# Fitting a nanobody to the helical face of an EthD protein

An arginine projects from a helix of our target, an EthD domain-containing protein from a Gammaproteobacteria bacterium. In the starting model, a nanobody met it three ways: with a salt bridge, a hydrogen bond and a hydrophobic side chain. Nothing here was measured in a lab; structures and outcomes alike were computed.

Target sequence: MLGFAHGQMVTGRHSSRQDMSMIRYINCIRKRADISIEEFREYWCGAEYRELLDRVAGYYQATRYSRNLTLRVEMGDRLISDRGMDEPYDGTLEFYWESARQLATLYDSEEAKALAEQLNKYQGEFIDIARSTAFFTENEAE

Starting nanobody: QVQLVESGGGLVQVGGSLRLSCVVSGSISFSGVVGWYRQAPGKRREMVADITSSGSALYAGSVKGRFTISRDNAKKTSYLQMNNVKPEDTGVYYCRLFNGQAYWGQGTQVTVSS

Co-folded model of the target and the binder:
Amino acid sequence: MLGFAHGQMVTGRHSSRQDMSMIRYINCIRKRADISIEEFREYWCGAEYRELLDRVAGYYQATRYSRNLTLRVEMGDRLISDRGMDEPYDGTLEFYWESARQLATLYDSEEAKALAEQLNKYQGEFIDIARSTAFFTENEAE
Amino acid sequence: QVQLVESGGGLVQVGGSLRLSCVVSGSISFSGVVGWYRQAPGKRREMVADITSSGSALYAGSVKGRFTISRDNAKKTSYLQMNNVKPEDTGVYYCRLFNGQAYWGQGTQVTVSS
């Protein structure tokens, strides 16, 4: 009987809400099937990828980003099978901003378009773009 | 402690030149992307230029051909050479280092007078 127990019914009615919620871009990735995990890690951990991500983070003024690889352990595999969940992604790329204002970036600029093309082309060398996904999230304020 | 300290700001005539410097100190690696950003009153902070540790530079369209970014990795310093300045170049200029996370300087004022 606790569906929305607390807080949720006060959504949108916090007239004095702070714009300090953390915003995250999460790119869930899958490795291309035609390369080895070793080749994938060379791209993932490589300096060229890092420089590109640093530049993207700079343009959009992210406070940080992280690159995370899925940890394959027995407990994880068992949780997936016991709960009937889909195949896990191979990793995540996450960008962080302090507020929605920072997220309102320059999508329409020529710089943004050039960076997006460069990132997509580079990721295509080791990531199966079509089997990957991305979305934005917002933390609840504490 | 990590500090980014900008210097070189001030008053400059339209069409003139100014060179900004940013010195990075503390225990952080100077191996990330360093860049310059500016904020005019009432406007959002915008990227002006950045440069990778290998020396590849990127410029905003509004400054391309007029500004030059460079870095001296041995001195942990970045420079922004501002030539042929215009009134719209007025603002607070911030240095930024991104090495997995962002580090910002406190800014230096540039005022372009006619």

Numbering runs sequentially along each chain, not by an antibody scheme. That arginine, Arg55, faced the nanobody's second binding loop, CDR2. CDR1 lay near target Asp54, and CDR3 ran along the target strand from Thr63 to Tyr65. Each round edited the working design, the best one so far.

## Where the helix meets the strand

Round 1 combined S31A and F98Y. In CDR1, Ser31 grazed target Arg50, while CDR3's Phe98 rested against target Asp54, Ala57, Arg64 and Tyr65. In silico, affinity declined, and both edits were dropped. The variant could not be placed confidently, so contacts offered no explanation.

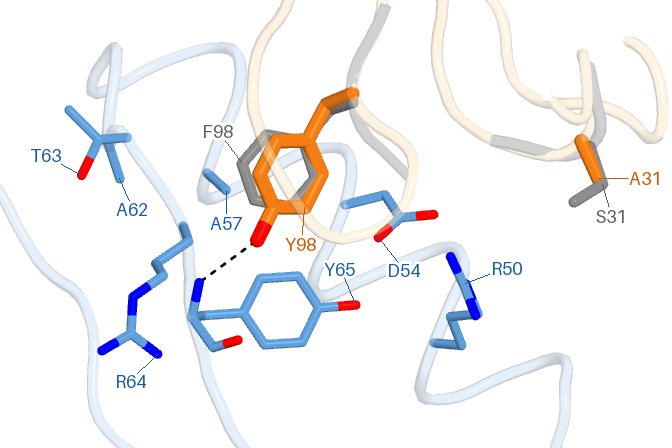
S31A and F98Y near target Arg50, Asp54 and Tyr65, with old side chains gray, new ones orange and target residues blue. Only one of the repeated predictions is pictured each time, with dashes for its possible hydrogen bonds; only those that persist from model to model count as bonds in the text.

Round 2 tried L58M in CDR2, where leucine leaned on target Arg55. Grafting it onto the working design improved the predicted grip, and it was kept. Methionine retained Arg55 and reached target Tyr59 and Leu115, although binder Gln101 slipped off target Arg64. The longer, flexible chain probably suited this largely hydrophobic patch.

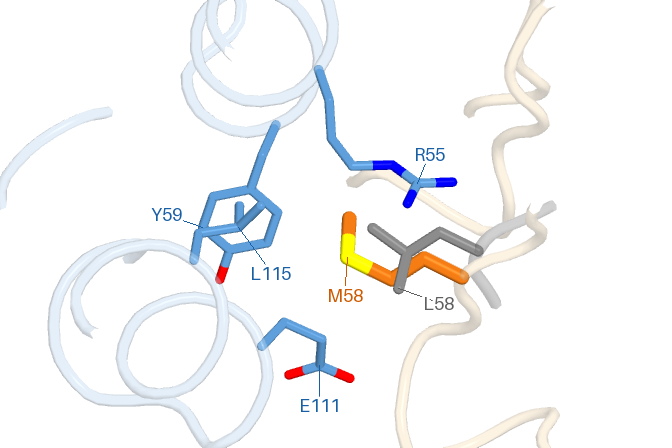
L58M beside target Arg55, Tyr59 and Leu115.

Round 3 brought A57K and F98Y. The binder's Ala57 only brushed target Arg55, and its Phe98 spanned helix and strand. The pair was predicted to hurt binding and was discarded. Tyr98 kept the ring's contacts and added a hydrogen bond to target Tyr65's backbone, while Lys57 gained nothing. Placing lysine near a positive arginine may have been costly, but that edit was not tested alone.

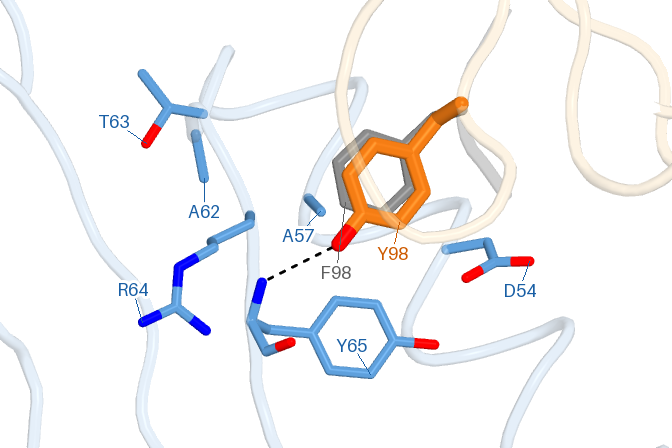
F98Y among target Asp54, Ala57, Arg64 and Tyr65.

Round 4 paired F98Y, at that same junction, with N99D, replacing an asparagine that skimmed target Asp54. Together they strengthened predicted binding and were carried forward. Tyr98 again bonded to target Tyr65's backbone, while Asp99 found no steady partner. Binder contacts to target Glu51, Ala57 and Tyr59 were lost, so the contacts did not readily explain the gain, and neither edit could claim it alone.

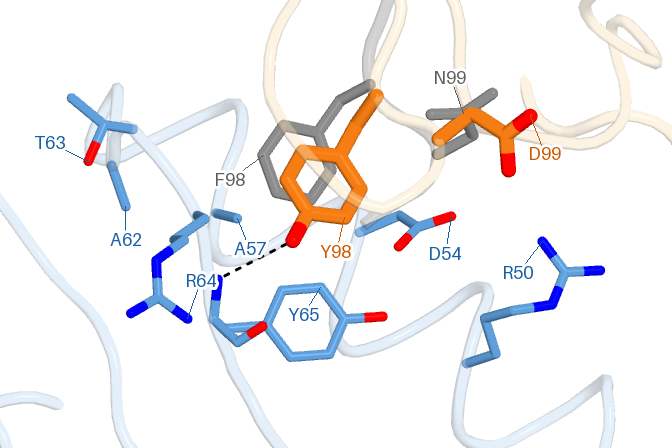
F98Y and N99D near target Arg50, Asp54 and Tyr65.

Round 5 made G32N in CDR1, where glycine lay just within reach of target Asp54. The computed consequence was stronger binding, and the edit stayed. Asn32 only grazed target Arg50 and Asp54, but binder Val33 now met target Glu51, and Tyr98's hydrogen bond moved from target Tyr65 to Ala57. The benefit may have been indirect, through a change in loop shape.

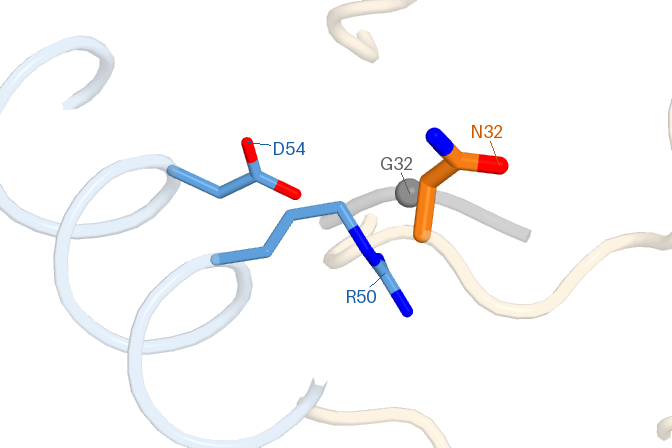
G32N beside target Arg50 and Asp54.

## Around Arg55 and the end of its helix

Round 6 tested S56Y in CDR2, where serine's backbone hydrogen-bonded to target Arg55. The expected effect on affinity was strongly detrimental, so serine remained. Tyrosine kept the bond and lay against the arginine, but binder Tyr98 lost its hold on target Ala57 and Gly58. Accommodating a bulky ring may have shifted the nanobody.

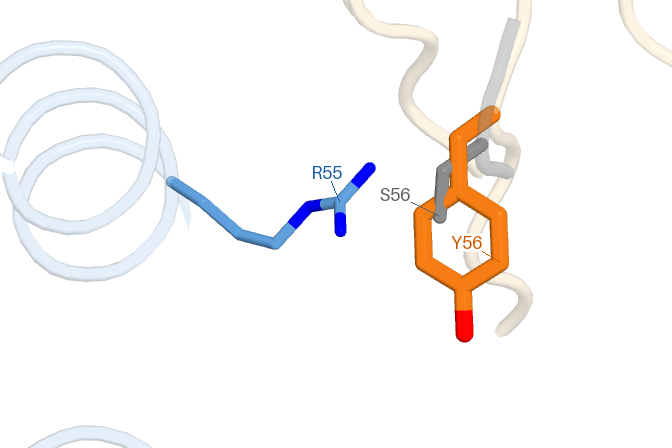
S56Y next to target Arg55.

Round 7 introduced T52Y, replacing a CDR2 threonine nestled against target Glu51. In silico, affinity fell far below that of the working design, which stood. No reliable arrangement of the complex emerged; plausibly, the site lacked room for a ring.

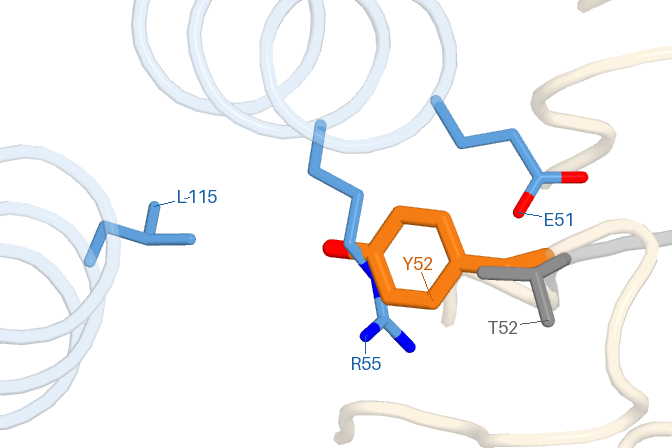
T52Y overlaid on the earlier design's pose, near target Glu51, Arg55 and Leu115.

Round 8 turned to Y98L. The tyrosine then hydrogen-bonded to the backbones of target Ala57 and Ala62 and also touched Gly58, Arg64 and Tyr65. Swapping in leucine left the modelled grip about the same, and it was not adopted. Leucine retained only the Tyr65 contact, while binder Arg96 bonded to target Ala62's backbone. Tyrosine's many contacts apparently mattered less than they seemed to, or were compensated for.

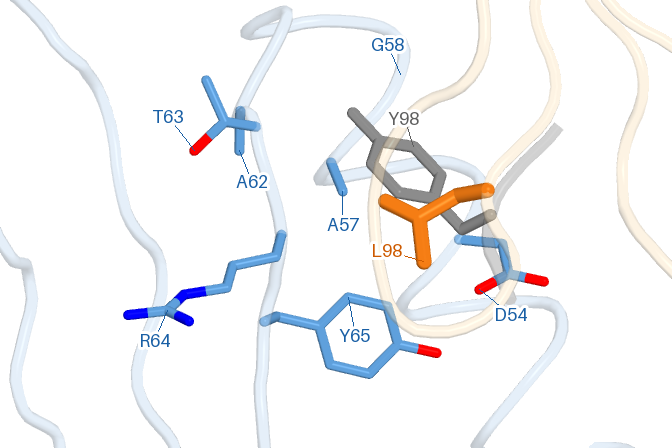
Y98L among target Ala57, Gly58, Ala62, Arg64 and Tyr65.

Round 9 brought S56K, revisiting the serine whose backbone held target Arg55. It hurt predicted binding and was set aside. The backbone bond survived, but binder Ser31 lost a bond to target Arg50, and Tyr98 lost contacts at target Ala57 and Gly58. Charge repulsion may have contributed, though a preference for small residues would explain both lysine and tyrosine.

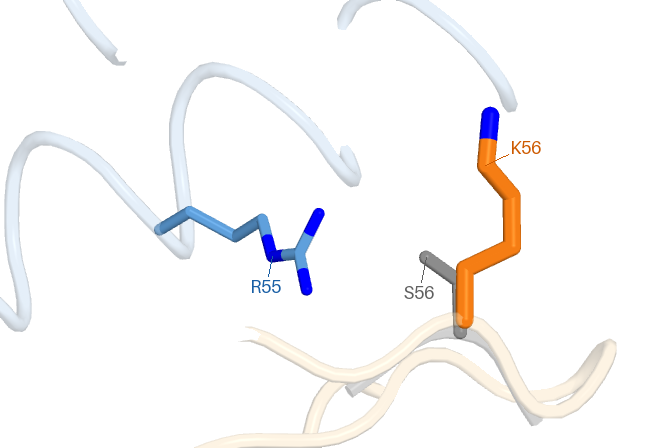
S56K next to target Arg55.

Round 10 tried D50Y, replacing the CDR2 aspartate that formed the salt bridge with target Arg55. The edit greatly weakened predicted binding and was rejected. With no trustworthy pose to inspect, the likeliest reading was that a bulky, neutral ring could not replace a compact charge partner.

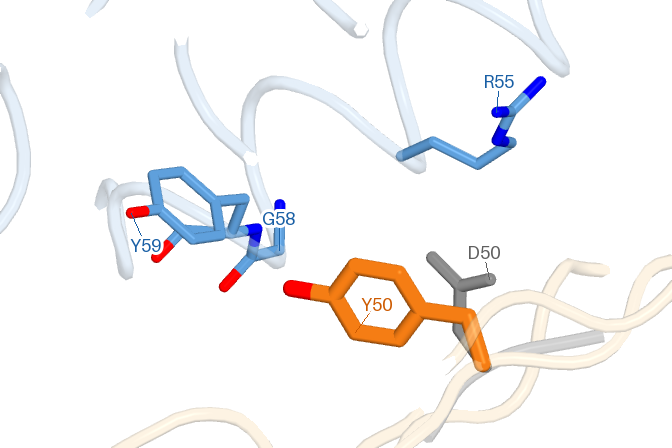
D50Y near target Arg55, Gly58 and Tyr59.

Round 11 made R96Q in CDR3, where arginine by then only brushed target Asp54 and Gly58. The predicted consequence was stronger binding, and glutamine joined the working design. It had no steady target contact itself, but binder Tyr98 gained a bond to target Gly58's backbone. Removing a long, charged chain perhaps let its neighbors settle.

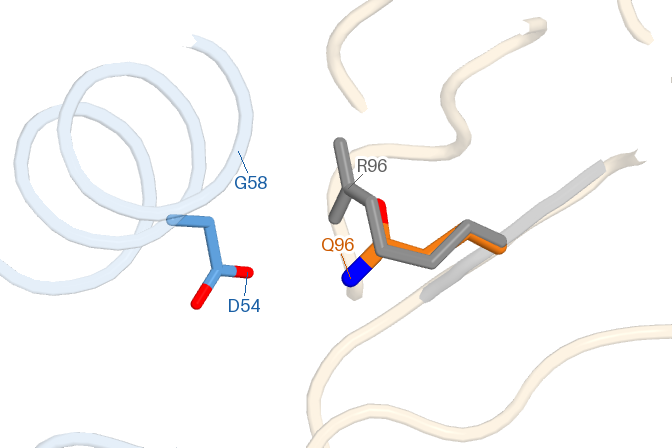
R96Q near target Asp54 and Gly58.

## The charged face of the helix and its edges

Round 12 tested V33A in CDR1. Valine sat against target Glu51 and Asp54 and bonded to the latter through its backbone. Essentially no effect on affinity was predicted, and valine stayed. Alanine kept the Asp54 contacts and traded packing on Glu51 for a backbone bond, suggesting that the main chain did much of the work.

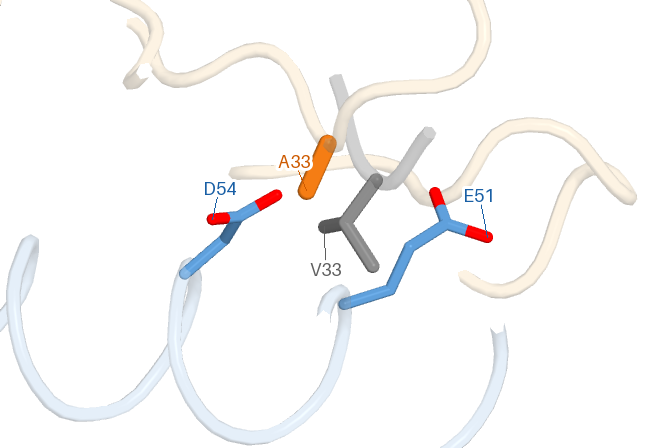
V33A beside target Glu51 and Asp54.

Round 13 used D50E to lengthen the binder's salt-bridge partner for target Arg55 by one carbon. In silico, affinity dropped sharply, so aspartate was retained. The complex could not be modelled with confidence. Since glutamate preserved the charge, this site probably depended on exact reach as well.

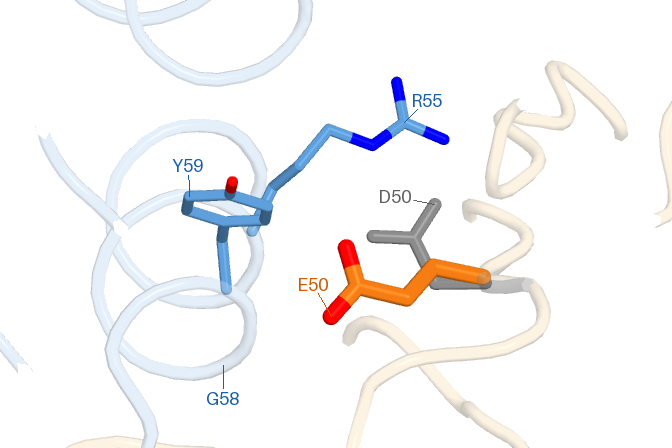
D50E overlaid on the earlier design's pose, near target Arg55, Gly58 and Tyr59.

Round 14 tried S53H in CDR2, where serine hydrogen-bonded to target Glu51. Grafting in histidine left the predicted grip roughly unchanged, and it was not kept. Histidine hardly reached Glu51, while binder Ala102 gained contact with target Thr63. The serine's bond seemed dispensable.

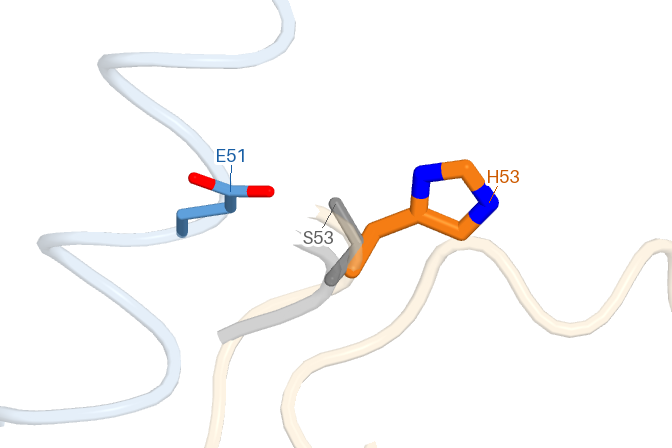
S53H beside target Glu51.

Round 15 brought V33T, again replacing the valine against target Glu51 and Asp54. It made no clear difference to computed binding, and valine remained. Threonine kept the Asp54 contacts and added hydrogen bonds to Glu51, which may only have repaid the cost of taking polar groups out of water.

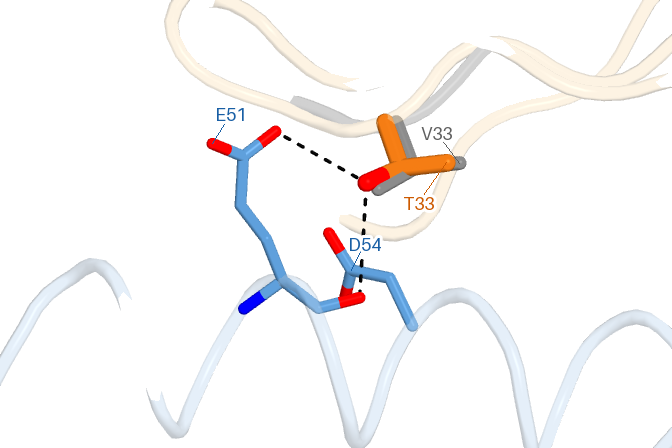
V33T beside target Glu51 and Asp54.

Round 16 combined S31Q, N32G, Y98F and Q101K. In CDR1, Ser31 hydrogen-bonded to target Arg50, and Asn32 skimmed target Arg50 and Asp54. In CDR3, Tyr98 bonded to the target backbone at Ala57, Gly58 and Ala62, and Gln101 grazed target Thr63 and Arg64. Together, the edits strengthened predicted binding and were kept.

Gln31 had no steady partner, and Gly32 only brushed target Asp54. Phe98 kept the ring's packing without its hydrogen bonds, and Lys101 lay against target Arg64. In the framework, Tyr37 gained a bond to target Tyr59's backbone, and Arg44 met target Thr105. The nanobody may have reseated itself, but no single edit could be credited.

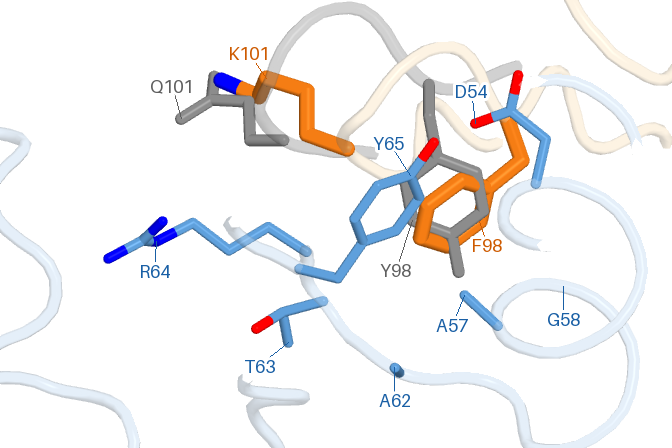
Y98F and Q101K near target Ala57, Thr63, Arg64 and Tyr65.

## The whole interface

That design was the best overall, with a confidently modelled interface and far better predicted binding than the start. It carried S31Q, L58M, R96Q, N99D and Q101K, with positions 32 and 98 back at their original residues.

Final nanobody: QVQLVESGGGLVQVGGSLRLSCVVSGSISFQGVVGWYRQAPGKRREMVADITSSGSAMYAGSVKGRFTISRDNAKKTSYLQMNNVKPEDTGVYYCQLFDGKAYWGQGTQVTVSS

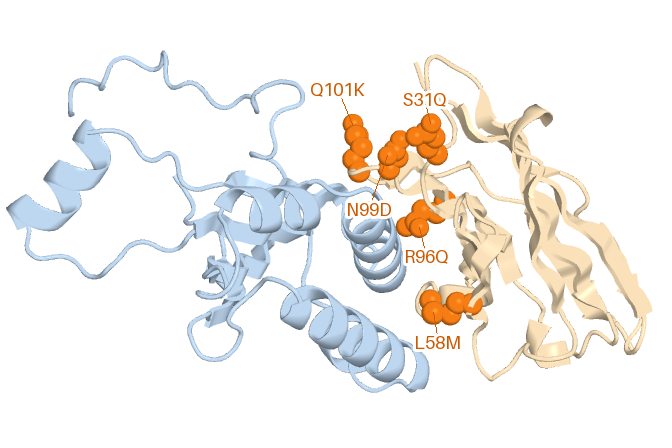
The final complex, with the target pale blue, the binder pale orange and side chains that differ from the start as orange spheres.

The predictions favored a close fit around target Arg55 and Glu51: aspartate at binder position 50 for the salt bridge, small residues at 52 and 56, and methionine at 58 reaching toward target Leu115. Along the target strand, binder Gly100 and Ala102 paired backbone to backbone with Tyr65 and Thr63, while framework Tyr37, Arg45 and Trp104 surrounded target Gln61, though none of these was edited.

Binder position 98 suited an aromatic or hydrophobic side chain, with no clear need for a hydroxyl, and glutamine was preferred to arginine at 96. Positions 33 and 53 tolerated the substitutions tried. The changes to avoid, according to the predictions, clustered in CDR2: bulky rings at 50, 52 or 56, lysine at 56, and even one extra carbon in the acid facing target Arg55.